A nanobody against a Halomonas PAS fold-containing protein

The surface that this nanobody covered on its target, a PAS fold-containing protein from Halomonas, was a largely nonpolar patch of β-strands, bordered by helices and loops that carried both hydrophobic and acidic side chains.

Target sequence: MTTNPSELTACGSWWEHAPTGQLLVDAQGVVYACNAQLAEWIGRPSSALIGQLASGLFDPASRVVYLGLFAFRMATMGRVDEVHLVLRSVHHDDIPVLSCAARLTVDDERLTQISLLPIYRNNRLESELMYARQAAGKADDERSQALEALEQTKQQLRNIKDVHD

Starting nanobody: QVQLVESGGGLVRPGGSLRLSCAASGSTSGISLYGWYRQAPGKQRELVARIYLGGITAYADSVKGRFTISRDNAKNAVYLQMNSLKPEDTAVYYCNALDTAEGPRFYWGQGTQVTVSS

This is the structural model for those sequences.
């Protein structure tokens, strides 16, 4: 299982130095770890990101998507595919990213690994994105309906938390 | 690889205090957080306190105001100061760390016994 130290080192190097941004968050959305690439894009050291809420990494509009649609898909399906978010950066323009995520259980703790890929801005990519937006226009309606349902669920969860705390 | 060794456990009367220590050795530069957990006989292991790389802390409700987690970066050590101890605090206390140098992985210490009894 762990009989080759070189394989372990290579796997670790892949995560830390992956060309995508990598996040590990808990069920409350607290950042447990982030890789070097993500810290570089944001322009803050990992120490400033770890322990904070992951929603704070994103611009205000993306926080709504993250806490709503993203959280809902994680809760219901244990995974997220192709959700658009915008990372805040200290030193640069904000960075639009595609996100995906999957559930990870480590030592009985349910965590979420999130991968982030920047979307380059150019005329061709912008045209392809506009076409995808039009094709996903129906999905926006479904997303809006899901966000409304999730807001109701979040209120129900807050009420349950208050009763049990 | 990270190794964690707990110390400071023992027998103490109710209302007393103990300070647990967790010494981290090996490749510690990738540690993103430390935690103290406890497990009483017949119960599941539970989080007691956590300290994140940037210094943010979190506590279980049952120990807030009585326990304090802290760290000493120069010594690669993490502490749990336990005040106003109660019999229900009796458990084996474990230190753990999340290391990310070779991808995210938890490491655990061997545990140290804390017994609170009259």
């Amino acid at each position: 299982m762990t009989t080759n130290p070189s394989e372990l080192t290579a796997c670790g190097s892949w995560w830390e130095h992956a060309p995508t941004g990598q996040l590990l968050v808990d069920a409350q959305g607290v950042v447990y770890a982030c890789n070097a690439q993500l810290a570089e894009w944001i322009g803050r050291p990992s120490s400033a990101l770890i322990g904070q809420l992951a929603s704070g990494l994103f611009d205000p509009a993306s926080r709504v998507v993250y806490l709503g649609l993203f959280a809902f898909r994680m809760a219901t399906m244990g995974r997220v595919d192709e959700v658009h978010l915008v990372l805040r950066s200290v030193h640069h323009d904000d960075i639009p990213v595609l996100s995906c995520a999957a559930r990870l259980t480590v030592d009985d703790e349910r965590l979420t690994q999130i991968s982030l890929l920047p979307i380059y801005r150019n005329n061709r990519l912008e045209s392809e994105l506009m076409y995808a937006r039009q094709a996903a226009g129906k999905a926006d309606d479904e997303r809006s309906q899901a966000l409304e349902a999730l807001e109701q669920t979040k209120q129900q969860l807050r009420n349950i938390k208050d009763v049990h705390d | 690889q990270v190794q964690l060794v707990e110390s400071g456990g023992g027998l103490v009367r109710p209302g007393g205090s103990l300070r647990l220590s967790c010494a981290a050795s090996g490749s510690t530069s990738g540690i993103s957080l430390y935690g103290w957990y406890r497990q009483a006989p017949g119960k599941q292991r539970e989080l007691v306190a956590r300290i994140y790389l940037g210094g943010i802390t979190a506590y279980a409700d049952s120990v807030k105001g009585r326990f304090t987690i802290s760290r000493d970066n120069a010594k690669n050590a993490v502490y749990l100061q336990m005040n106003s101890l109660k019999p229900e605090d009796t458990a084996v206390y474990y230190c753990n760390a999340l290391d990310t140098a070779e991808g995210p992985r938890f490491y655990w210490g061997q545990g140290t016994q804390v017994t609170v009894s009259s």

Residues are numbered sequentially along each chain, without an antibody numbering scheme. The target's Y32, on a strand, met all three of the binder's complementarity-determining regions (CDRs). CDR2 also covered target V30, S47 and the loop from I50 to Q52, while CDR3 reached target G12, W15, L24 and V106. All structures and effects described here were predicted by computation, and none was measured. Each mutant was made from the template, the best design up to that point.

1. L33→I, Y52→N and L53→A were made together in the binder. L33 in CDR1 had rested on target Y32. In CDR2, Y52 had covered target V30, Y32, I50 and G51, and L53 had touched target S47 and I50. The interaction was predicted to suffer severely, and the starting design remained the template. The mutant could not be placed reliably on the target. Loss of nonpolar bulk from CDR2 was a plausible cause, although no single change could be blamed.

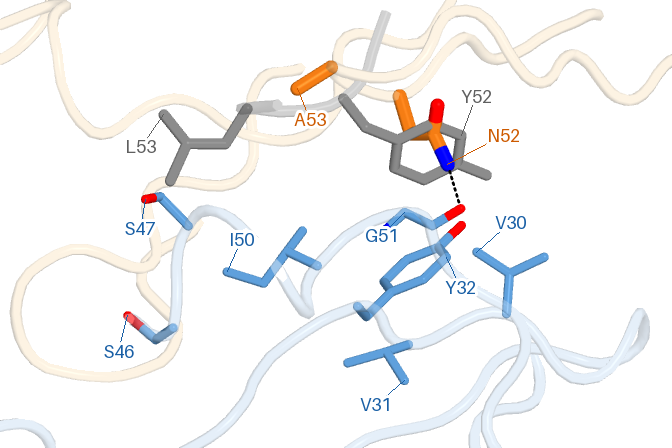
Y52→N and L53→A near target V30, Y32, S47 and I50, with old side chains gray, new ones orange and target residues blue. In every panel, a dashed line is a polar contact in that particular model; only those that persist from model to model count as bonds in the text.

2. F106→L removed a CDR3 ring that had lain against target Y32 and V106. In this mutant, the modelled interaction was greatly weakened, and the change was dropped. No dependable binding geometry emerged. Since leucine is also hydrophobic, the position probably needed the size or flat face of phenylalanine.

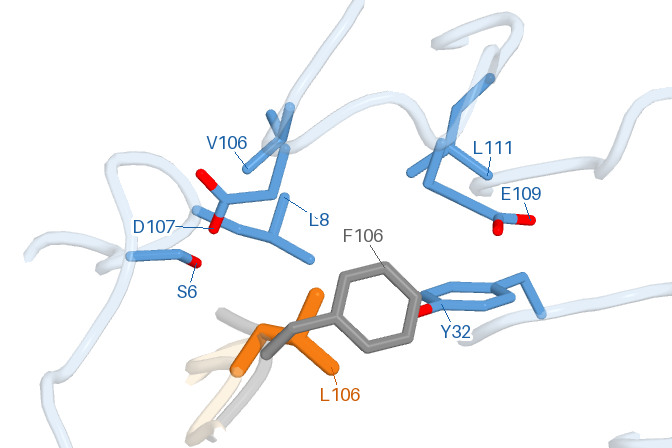
F106→L beside target Y32, V106, D107 and L111.

3. L98→M replaced a branched CDR3 side chain, in contact with target Y32, with a longer and more flexible one. Due to this change, the predicted interaction was badly undermined, so L98 stayed. The position of the methionine remained uncertain, but the result suggested that leucine's shape mattered as well as its nonpolar character.

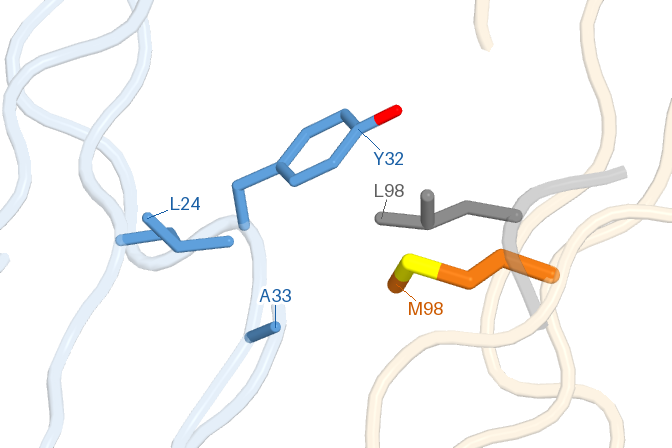
L98→M near target L24, Y32 and A33.

4. L98→K introduced a positive charge where the same leucine had met target Y32. The computed interaction between the target and this mutant suffered heavily, and the template was unchanged. There was no convincing complex to inspect. Burying a charge may have added to the cost of losing leucine's shape.

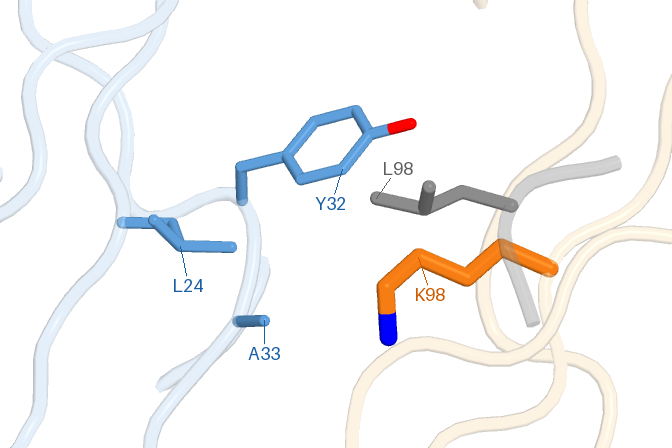
L98→K near target L24, Y32 and A33.

5. L53→F enlarged the CDR2 residue lying on target S47 and I50, while L98→V shortened the CDR3 residue on target Y32. In this mutant, predicted binding was much weaker, and neither change was kept. The new contacts could not be established. Valine may have fallen short of the tyrosine, in keeping with the other replacements of L98, but the added ring could also have interfered.

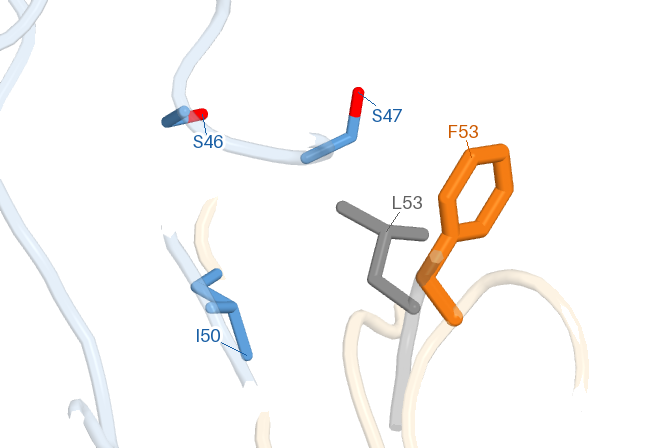
L53→F beside target S46, S47 and I50.

6. T100→S took one methyl group from a CDR3 residue that had leaned on target W15. With this change, the modelled interaction was severely undermined, and threonine was retained. The mutant had no well-defined place on the target. The methyl group may have supplied nonpolar contact with the indole ring, or helped to hold the loop in shape.

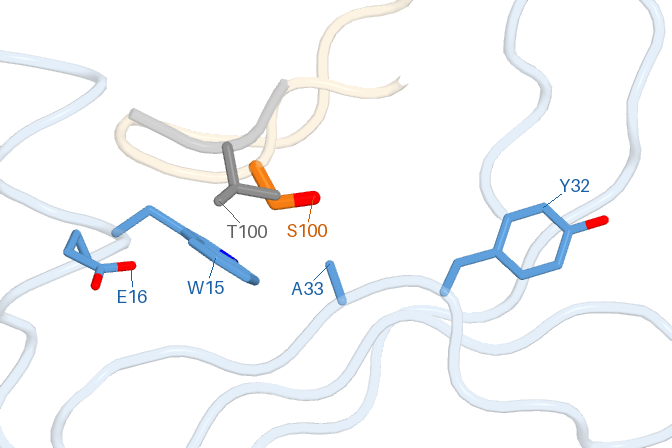
T100→S, overlaid on the template's pose, near target W15, E16, Y32 and A33.

7. L33→V shortened the binder's CDR1 contact with target Y32, and T100→W put a large ring at the position that had touched target W15. The interaction was expected to suffer greatly, and both changes were discarded. No trustworthy arrangement of the two proteins was found. Tryptophan might have crowded the target's helix, or valine might have left a gap beside the tyrosine.

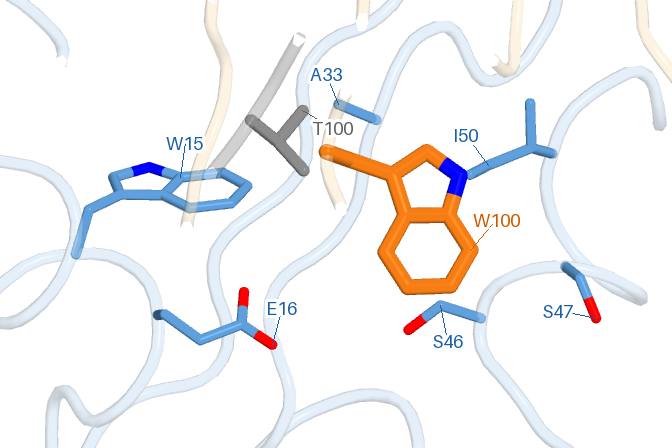
T100→W with target W15, E16 and A33.

8. P104→Q replaced a CDR3 proline that had nestled against target W15 and L24. In this mutant, the computed interaction was sharply weakened, so the proline stayed. The model was too uncertain to assign contacts. Glutamine, being polar and flexible, probably provided neither the compact nonpolar surface nor the backbone restraint of proline.

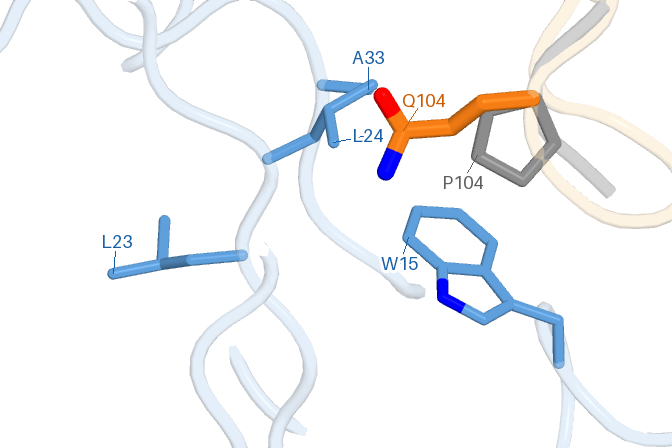
P104→Q, overlaid on the template's pose, near target W15 and L24.

9. I31→V, L33→F and Y52→F were combined. Binder I31 had made no lasting contact, L33 had touched target Y32, and Y52 had spanned target V30, Y32, I50 and G51. The predicted interaction was essentially undisturbed, and the template was not replaced. F33 rested on target Y32, while F52 kept the old contacts except that one. Binder T100 moved from target W15 to A33, and P104 gained target V106, but binder R50 and L53 stopped packing against target Y32 and I50, respectively. The hydroxyl of Y52 thus appeared dispensable, at least in this combination.

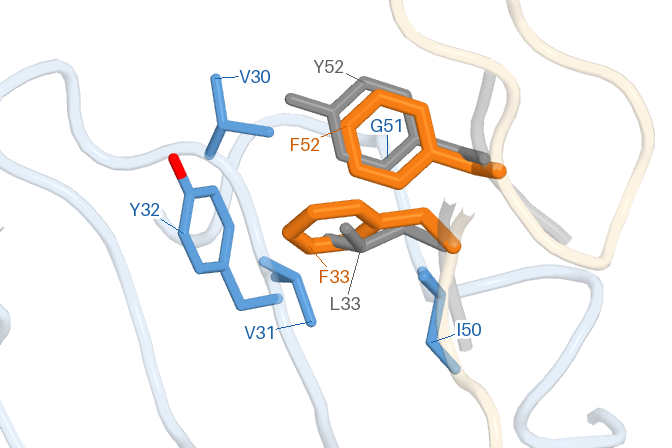
Y52→F and L33→F near target V30, Y32, I50 and G51.

10. L53→M altered the binder's contact with target S47 and I50, and F106→H altered its contact with target Y32 and V106. The modelled interaction suffered badly, and the pair was set aside. The mutant's placement was unreliable. Histidine, smaller and more polar than phenylalanine, was the likelier cause given the sensitivity seen in mutant 2, though methionine could not be cleared.

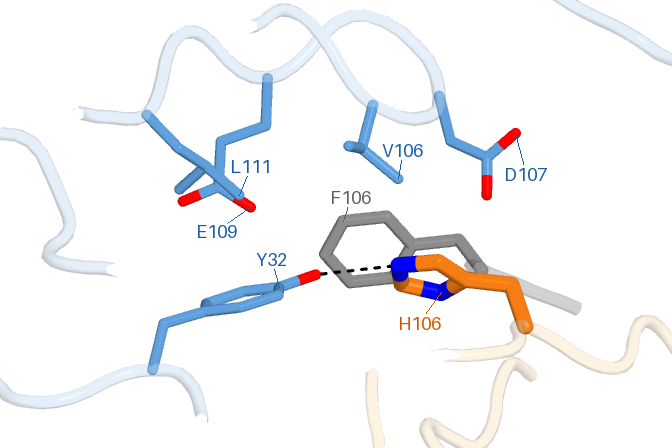
F106→H beside target Y32, V106, E109 and L111.

11. Y52→N was paired with L53→I, changing CDR2 neighbours that together had covered target V30, Y32, S47, I50 and G51. In this mutant, the interaction was predicted to be far weaker, and neither change was adopted. No contacts could be read with confidence. Isoleucine retained leucine's bulk, so suspicion fell mainly on the lost aromatic ring, a loss shared with mutant 1.

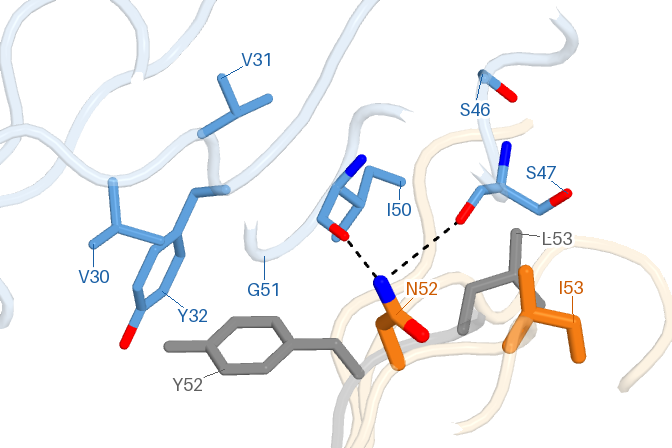
Y52→N and L53→I near target V30, Y32, S47 and I50.

12. L33→F, L53→V and I56→T were made together. Binder L33 had touched target Y32, L53 had touched S47 and I50, and I56 in CDR2 had lain against G51 and Q52. Due to these changes, the predicted interaction was reinforced, and the mutant became the template. F33 and V53 kept their predecessors' partners, while T56 formed a hydrogen bond to target Q52. As in mutant 9, which shared F33, binder T100 traded target W15 for A33 and P104 reached target V106. Binder R50 and F106 no longer packed against target Y32. A hydroxyl plausibly suited the glutamine's amide better than a hydrocarbon had, but the gain belonged to the three changes jointly.

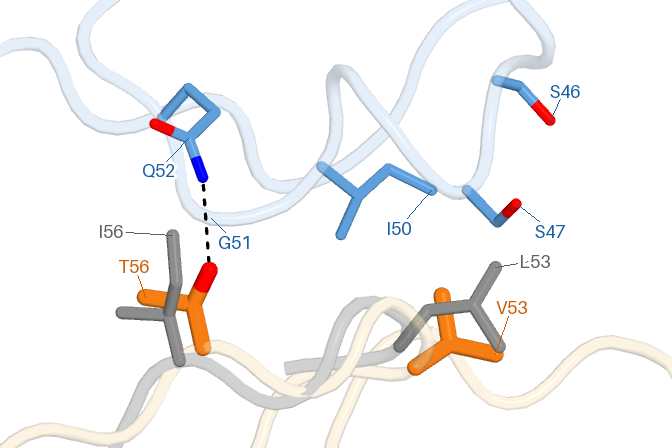
L53→V and I56→T beside target S47, I50, G51 and Q52.

13. D99→S removed a negative charge from a CDR3 position that had no persistent contact with the target. The computed interaction benefited, and the change joined the template. Serine made no regular contact either. However, binder S32, R50 and T100 now lay against target I50, Y32 and W15, respectively, while binder T100, P104 and F106 drew away from target A33, V106 and D107. The effect was probably indirect, perhaps through a resettling of CDR3 or less repulsion from an acidic target.

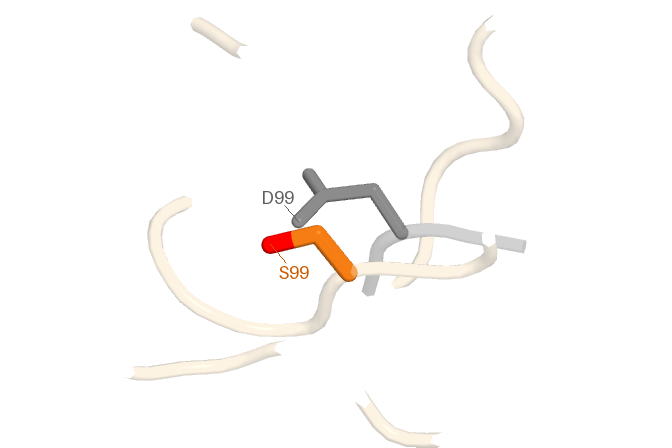
D99→S, with no target residue near enough to be drawn.

14. G30→N and Y34→M changed two CDR1 residues, neither of which had consistently touched the target. In this mutant, the modelled interaction was strengthened, and both changes were carried forward. N30 only grazed target E16, and M34 found no steady partner, but R45 in the binder's framework gained a hydrogen bond to the backbone of target D107. The changed residues' own contacts did not explain the gain, which may have come from a small shift in how the nanobody sat.

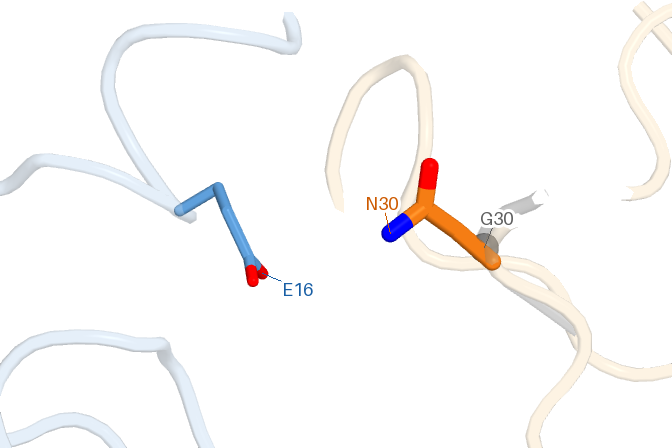
G30→N near target E16.

15. Y52→E put a carboxylate in place of the CDR2 ring that, in this template, covered target V30, I50 and G51. Due to this change, the predicted interaction was drastically undermined, and tyrosine was kept. No credible complex was obtained. Together with the asparagine and phenylalanine mutants, this isolated change suggested that the nonpolar patch called for a broad ring rather than a polar or charged group.

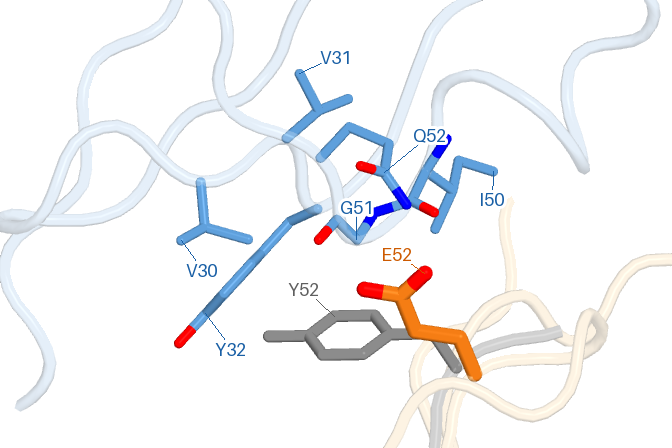
Y52→E, overlaid on the template's pose, near target V30, Y32, I50 and G51.

The best design overall was mutant 14, which carried G30→N, L33→F, Y34→M, L53→V, I56→T and D99→S. Its predicted interaction was far better than that of the starting nanobody, and its interface was modelled with confidence.

Final nanobody: QVQLVESGGGLVRPGGSLRLSCAASGSTSNISFMGWYRQAPGKQRELVARIYVGGTTAYADSVKGRFTISRDNAKNAVYLQMNSLKPEDTAVYYCNALSTAEGPRFYWGQGTQVTVSS

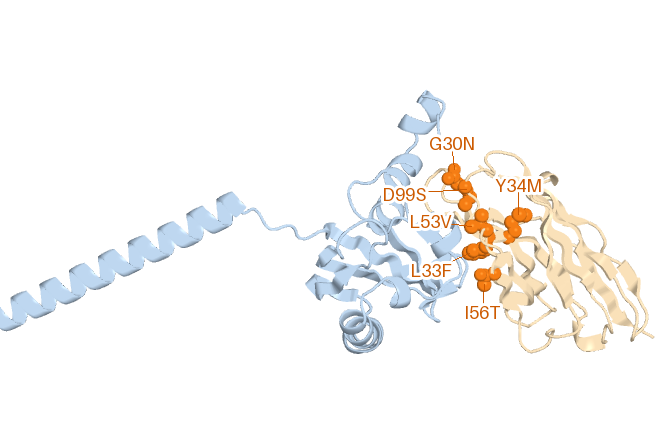
The whole final complex, with the target pale blue, the binder pale orange and side chains that differ from the start as orange spheres.

The predictions favored a binder that enclosed target Y32, with nonpolar F33, L98 and F106 against it, R50 both packing and hydrogen bonding to it, and S32 bonding to its backbone. They also favored an aromatic ring at binder position 52 over target V30, I50 and G51, with nonpolar V53 alongside, and compact T100 and P104 against target W15. Polar partners suited the rim, where binder T56 bonded to target Q52, and the framework's Y37, R45 and W108 engaged target E109 or D107.

The predicted gains came from mutants that left binder Y52, L98, T100, P104 and F106 intact while changing residues around them. The changes to avoid were charge at positions 52 or 98, loss of the ring at 52, 104 or 106, and even mild-looking substitutions such as L98→M and T100→S.